The target is a DUF4139 domain-containing protein from Sorangium cellulosum.

Target sequence: MRVRRTVDEEQETAAITGSRKIRRRVKLSLSNLSRLAKRVLVTERIPVSEVAEVEVALGEAPGWTLDEKDGFLRGRVELPPRGVKTMAFTYELRAGASVVLPF

Starting nanobody, numbered sequentially along the chain: QVQLQESGGGLVQAGGSLRLSCAASGRTFSIYTMGWFRQAPGKEREFVAAVGRSSGTTYNADSVKGRFTISRDNAKNTVSLQMNSLKPEDTAVYYCAASRYLVKEAEYYAYWGQGTQVTVSS

Here is the predicted structure of the unmutated complex.
Amino acid sequence: MRVRRTVDEEQETAAITGSRKIRRRVKLSLSNLSRLAKRVLVTERIPVSEVAEVEVALGEAPGWTLDEKDGFLRGRVELPPRGVKTMAFTYELRAGASVVLPF
Amino acid sequence: QVQLQESGGGLVQAGGSLRLSCAASGRTFSIYTMGWFRQAPGKEREFVAAVGRSSGTTYNADSVKGRFTISRDNAKNTVSLQMNSLKPEDTAVYYCAASRYLVKEAEYYAYWGQGTQVTVSS
Repeated sequence: MRVRRTVDEEQETAAITGSRKIRRRVKLSLSNLSRLAKRVLVTERIPVSEVAEVEVALGEAPGWTLDEKDGFLRGRVELPPRGVKTMAFTYELRAGASVVLPF
Repeated sequence: QVQLQESGGGLVQAGGSLRLSCAASGRTFSIYTMGWFRQAPGKEREFVAAVGRSSGTTYNADSVKGRFTISRDNAKNTVSLQMNSLKPEDTAVYYCAASRYLVKEAEYYAYWGQGTQVTVSS
């Protein structure tokens, strides 16, 4: 099995307030190198914020289930023989102008 | 870790208005997304509205958009739902809920109130 992971990031800053939004799209390309179909459980994680000034929004996450307590995202995918499947999710960090993002 | 109590439900005529309130007890109110969900008899619980940690970010279900307004007061540890132009199909038990994430899915809300009944007569 081969896995390729990419993260695309876009950042917006509100002109008046200076508040920032950082949108991240995580994309996984899963390759089944065998002749047998496989079912795979994939585990990813998004940040957990302990401060009021930093908010995490889960965006589109088809096929993923979030564990709210710790930020783990889990997804199941079936890979046909020699097949490739893509899984993806988005999340957004929102922070005030003076906040340094630790994650 | 947060306890939630709804109030303000009751009987109202179609076209009327009602304001729901949810009091939160706990020191961590400011780190939660607050949401309202509703459940009519024989139906699944559905998303109504949510407000992020700041008052600037709100979500509304399409069925209530333009009629319901969610707001929060972090100084009083309360979240409110102003419901205008009420319709009989808005009849349901309304629940206040809290999540660490800005989300619409009920399964991602860890804390729930006991609910308040809203009945809209035709």

All structures and effects on binding described here come from computation rather than experiment.

Round 1 swaps R to H at position 100 and Y to N at position 108, both in the binder's CDR3. The pair is expected to enhance affinity. R100 forms a salt bridge with target E50; H100 gives this up, rests against target V48 and adds hydrogen bonding to target E68. N108 keeps the contact with target L66 but loses tyrosine's hydrogen bond to that backbone and its contact with target T65. Binder Y101 also gains contact with target P47 and V48. Shorter side chains may let the loop sit closer, though neither swap can be credited alone. This design becomes the template.

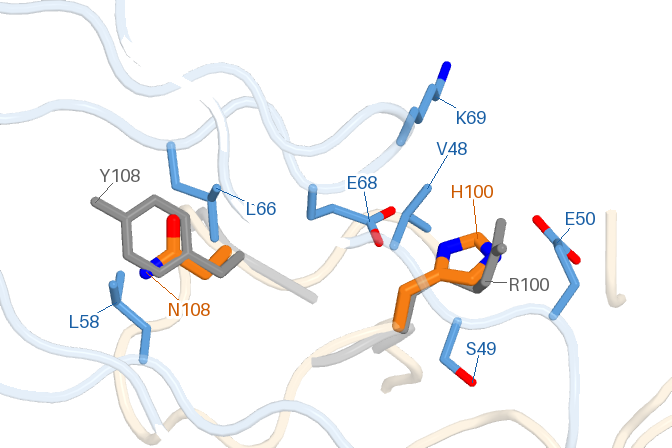
R to H at position 100 and Y to N at position 108 near target V48, E50, L66 and E68, with old side chains gray, new ones orange and target residues blue. These views use one predicted model apiece and draw its polar contacts as dashes; the text counts only contacts that most of the models share.

Round 2 swaps L to R at position 102 and Y to L at position 111, both in CDR3. Predicted affinity is much lower. In the template, L102 lies against E55 and A57 of a target strand and pairs its backbone with target V56, while Y111 has no lasting contact. The variant cannot be placed reliably on the target. Arginine may disturb the strand pairing, but losing Y111 could also matter.

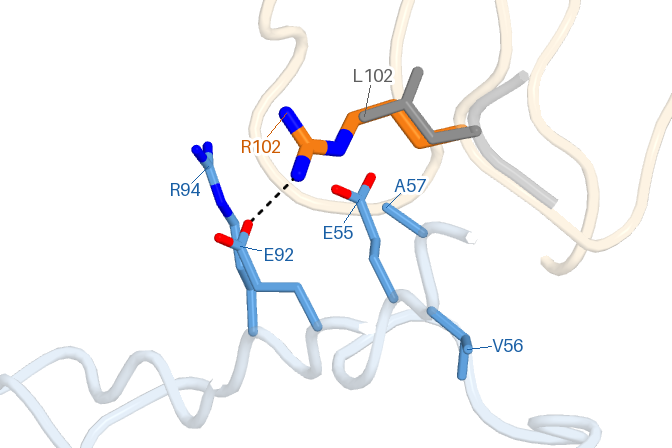
L to R at position 102, beside target E55, V56, A57 and R94.

Round 3 swaps G to N at position 52, in CDR2, which is predicted to destabilize the complex strongly. Glycine only grazes target E55. Asparagine presses against it and forms a hydrogen bond, while binder T57 loses its hydrogen bond to target R94. A new bond need not be a net gain: making room for a side chain may shift the loop.

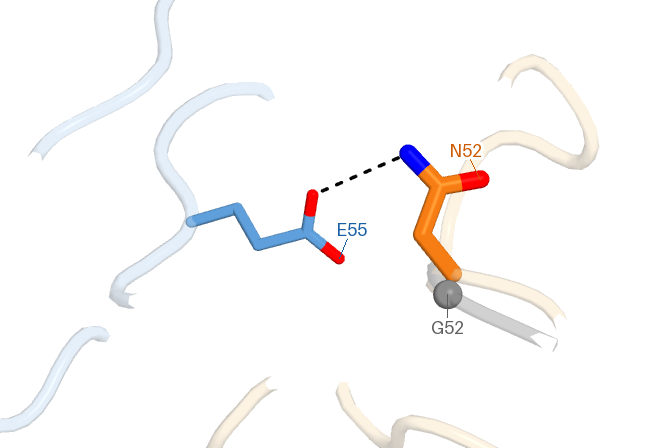
G to N at position 52, next to target E55.

Round 4 swaps L to W at position 102, and this is expected to reduce affinity. Tryptophan keeps the contact with target A57 and extends the backbone pairing from target V56 to L58, but loses leucine's contact with target E55. Elsewhere, binder A110 reaches target K69 and binder T57 loses its bond to target R94. The large ring probably fits the strand's surface less well than leucine.

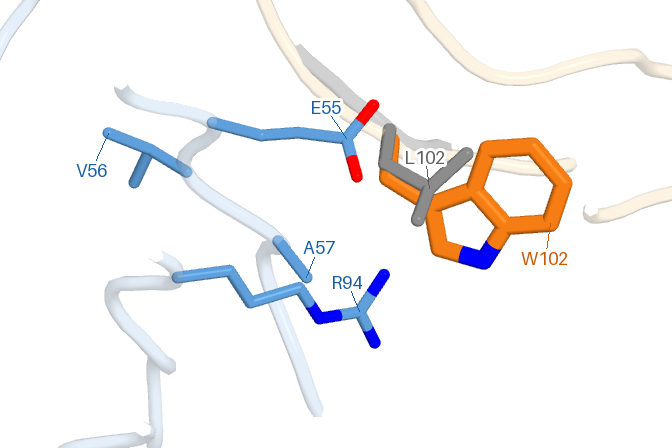
L to W at position 102, with target E55, V56, A57 and R94.

Round 5 swaps R to W at position 53, in CDR2, and N to D at position 108. The combination is predicted to be highly deleterious, and no dependable binding arrangement emerges. In the template, R53 hydrogen bonds to the backbone of target S49, V51 and V54, and to the S49 side chain. Tryptophan cannot reproduce the spread of donors that arginine offers this acidic loop. That is a likely cause, although D108 also puts a charge beside the nonpolar target L66.

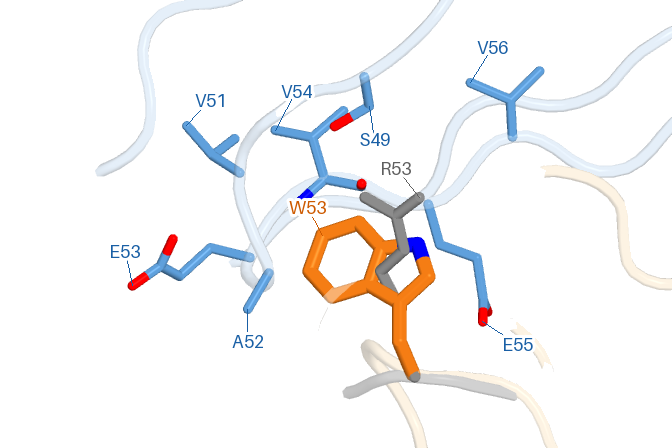
R to W at position 53, laid onto the earlier design's pose, with target S49, V51, A52, V54 and E55.

Round 6 swaps I to L at position 31, in CDR1, and E to K at position 107, in CDR3. Predicted affinity is higher. Isoleucine contacts only target V51, whereas leucine, branching farther from the backbone, covers target E50, V51 and A52. Position 107 goes from no lasting contact to a glancing one with target W64. Binder Y59 gains a hydrogen bond to target R94, and binder Y101 trades target V48 for G71. The broader fit may help, as may a positive charge near an acidic surface. Both swaps enter the template.

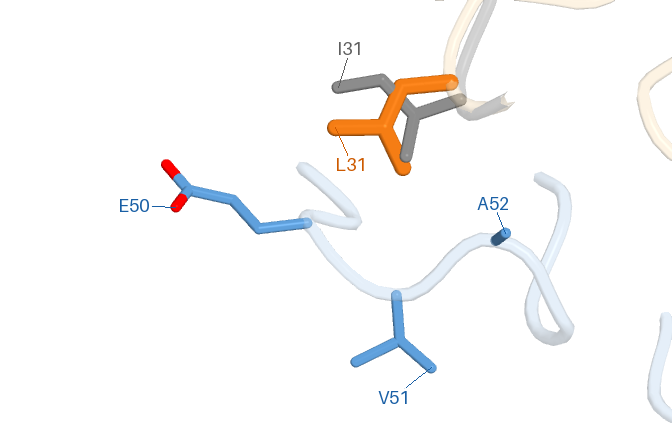
I to L at position 31, against target E50, V51 and A52.

Round 7 swaps L to Y at position 102 and K to M at position 107. Together they are expected to reduce affinity sharply. L102 now pairs with the backbone of target V56 and L58. Tyrosine preserves this and the contacts with target E55 and A57, but also reaches target R94, which loses its bond to binder Y59. M107 merely brushes target T65. Either crowding by the ring or loss of the lysine's charge could be responsible.

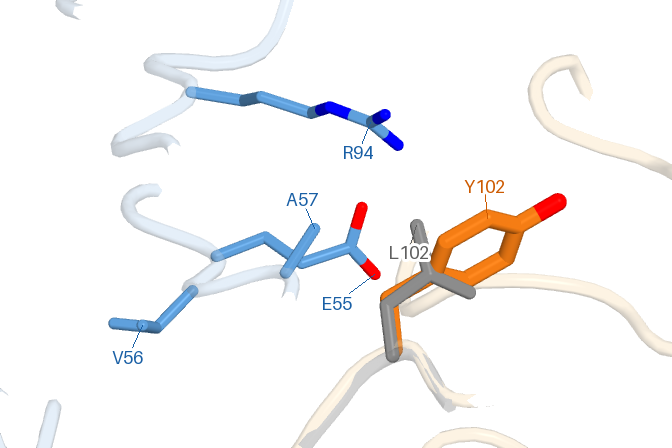
L to Y at position 102, near target E55, V56, A57 and R94.

Round 8 swaps L to R at position 31, a change predicted to destabilize the complex. Arginine forms a salt bridge with target E50 and a hydrogen bond to its backbone, but abandons target V51 and A52. Binder R53 also loses its close fit against target E55. An exposed salt bridge competes with water, and here it seems a poor exchange for leucine's nonpolar contacts.

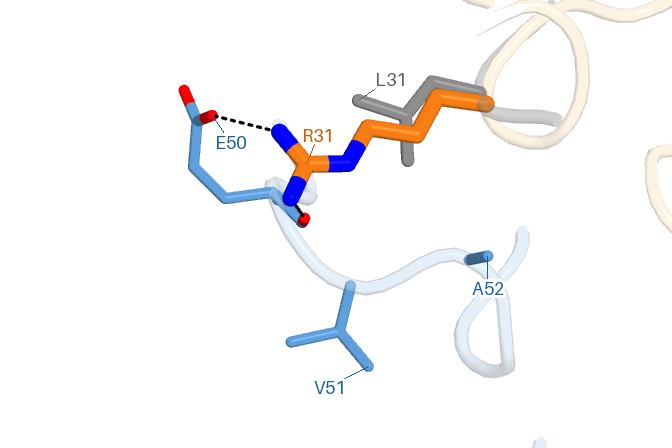
L to R at position 31, with target E50, V51 and A52.

Round 9 swaps G to K at position 52. Predicted affinity is far lower, and the position of the variant on the target is uncertain. Lysine would complement the charge of target E55, which the glycine skims. Taken with the asparagine result, however, this suggests that space or backbone flexibility matters more here than charge.

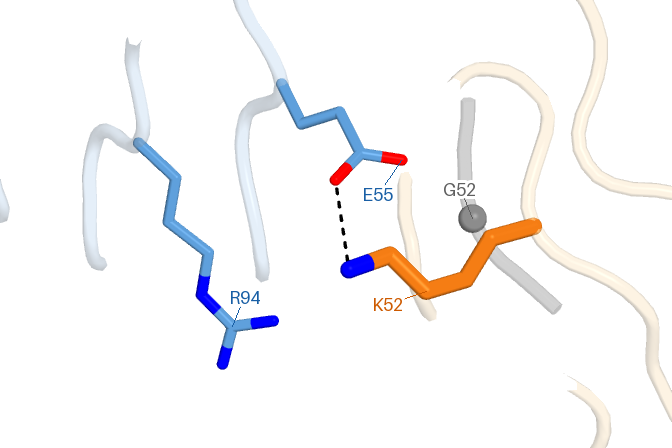
G to K at position 52, near target E55 and R94.

Round 10 swaps A to G at position 110, in CDR3, and the change is predicted to be beneficial. Alanine leans on target E68; glycine instead hydrogen bonds to it through the binder's backbone. Binder Y111 now rests against target K69, while binder H100 fits less closely against E68. Removing the methyl group plausibly lets the main chain approach the glutamate. G110 is carried into the template.

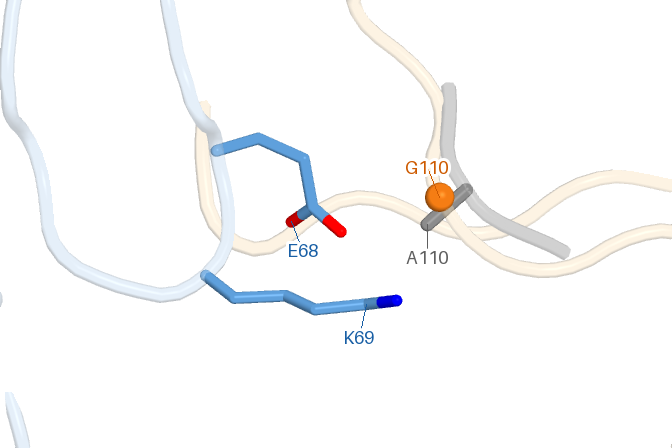
A to G at position 110, beside target E68 and K69.

Round 11 swaps L to V at position 102 and G to Y at position 110. These are predicted to destabilize the complex substantially. Valine retains leucine's contacts with the target strand. Y110 lies against target E68 and bonds to the backbone of target L66, but glycine's backbone bond to E68 is gone. Binder H100 and V103 gain contact with target E68 and L58, respectively, while binder L31 loses target E50 and binder Y101 loses target P47 and G71. The bulk at 110 may displace the loop, though valine could contribute.

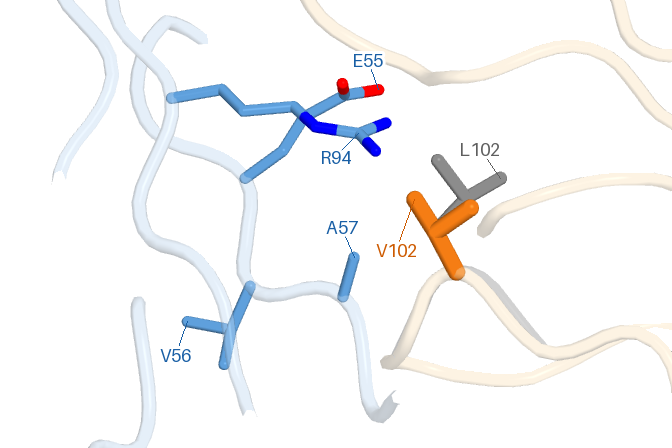
L to V at position 102, with target E55, V56, A57 and R94.

Round 12 swaps T to L at position 33, in CDR1, and L to I at position 102. Predicted affinity is lower. T33 has a faint contact with target E55, which L33 does not maintain. Isoleucine keeps leucine's contacts and adds one with the body of target V56, while binder R53 loses touch with target A52. These small shifts do not clearly explain the result or single out either swap.

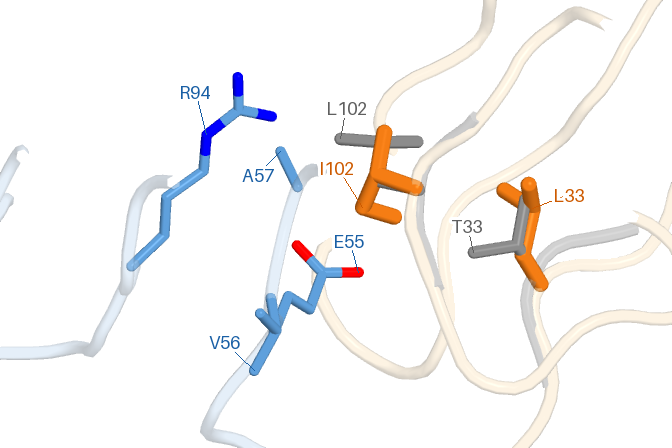
L to I at position 102 and T to L at position 33, near target E55, V56 and A57.

Round 13 swaps S to K at position 99, in CDR3, which is expected to reduce affinity greatly. Serine sits just within reach of target E68, and with lysine the complex has no well-defined arrangement. Despite the nearby negative charge, a long side chain may not fit beside the loop residues that engage the target.

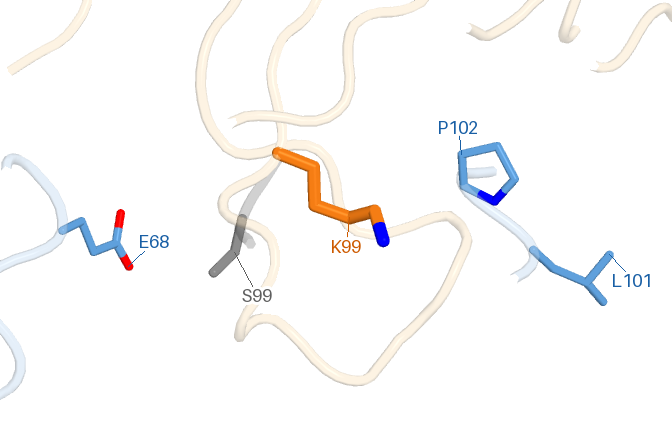
S to K at position 99, with target E68, L101 and P102.

Round 14 swaps G to K at position 110. The effect is predicted to be strongly deleterious. The backbone bond to target E68 disappears, and lysine makes only marginal contact with target E68 and K69, forming no salt bridge. Binder H100 settles against E68 again, but binder Y111 loses K69. As with alanine and tyrosine, a side chain here appears to keep the backbone from its partner.

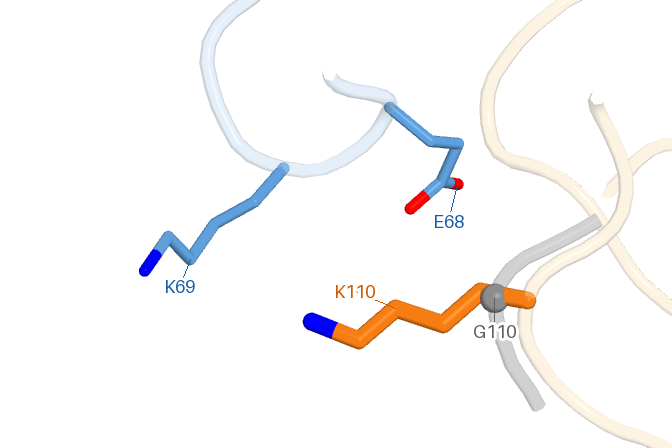
G to K at position 110, next to target E68 and K69.

Round 15 swaps G to S at position 52 and N to F at position 108. Much lower affinity is predicted. Serine, like glycine, scarcely meets target E55. Phenylalanine spreads from target L66 onto L58 and T65, and binder Y101 regains target V48, but binder G110 loses its bond to target E68. The ring may move CDR3, or even serine may be too much at 52; this pair cannot separate the two.

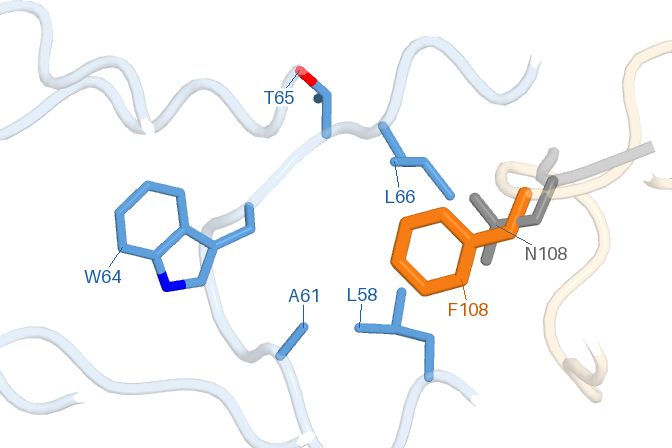
N to F at position 108, near target L58, T65 and L66.

Round 16 swaps S to M at position 30, in CDR1, and R to D at position 53. The pair is expected to reduce affinity severely. Position 30 stays at the fringe of target A52. D53 keeps the backbone bond to target E55 but loses arginine's bonds to target S49, V51 and V54, and sets a negative charge close to E55. Binder Y101 picks up target V48. The lost bonds and the repulsion make D53 the likelier cause.

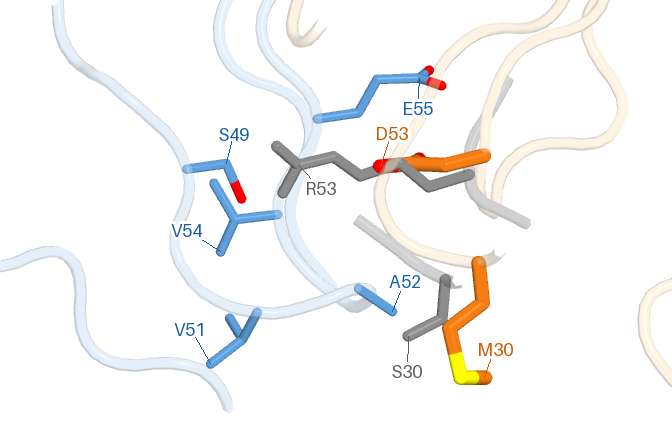
R to D at position 53 and S to M at position 30, with target S49, V51, A52, V54 and E55.

The best design overall is the template from round 10, carrying L31, H100, K107, N108 and G110. Its predicted affinity is much higher than that of the starting nanobody, and its interface is modelled with confidence.

Final sequence: QVQLQESGGGLVQAGGSLRLSCAASGRTFSLYTMGWFRQAPGKEREFVAAVGRSSGTTYNADSVKGRFTISRDNAKNTVSLQMNSLKPEDTAVYYCAASHYLVKEAKNYGYWGQGTQVTVSS

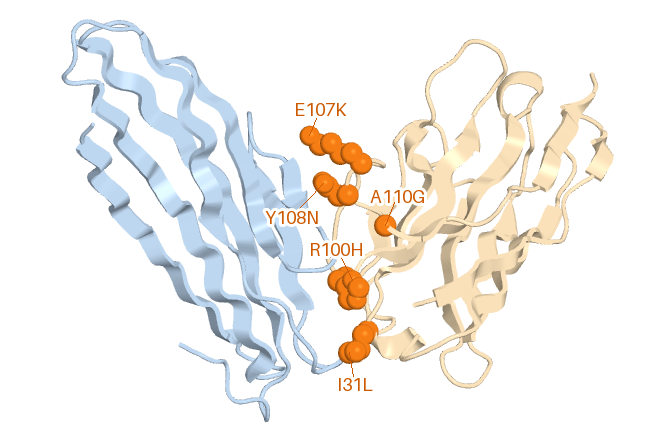
The whole final complex, with the target pale blue, the binder pale orange and side chains that differ from the start as orange spheres.

Against this target, the predictions favor a binder that grips the loop and strand from S49 to L58 together with the region around E68. At binder position 53 they favor arginine, which donates hydrogen bonds to the target loop's backbone. Leucine at 31 covers target E50 to A52, and leucine at 102 lies along the strand while its backbone pairs with target V56 and L58. Binder Y101, never varied, sets an aromatic ring among target I46, P47, V56 and L66.

Around target E68, the predictions favor compact residues that can hydrogen bond: histidine at binder position 100 and glycine at 110, with binder Y111 against target K69. Binder N108 and K107 belong to the favored design too, although, like H100 and L31, they arrive with a partner swap.

The predictions argue against adding a side chain at binder positions 52 or 110, lengthening the one at 99, putting a large ring at 102 or replacing R53. Although the target surface is acidic, lysine at 52, 99 or 110 and arginine at 31 each lower predicted affinity. Close fit and backbone hydrogen bonds appear to count for more than added positive charge.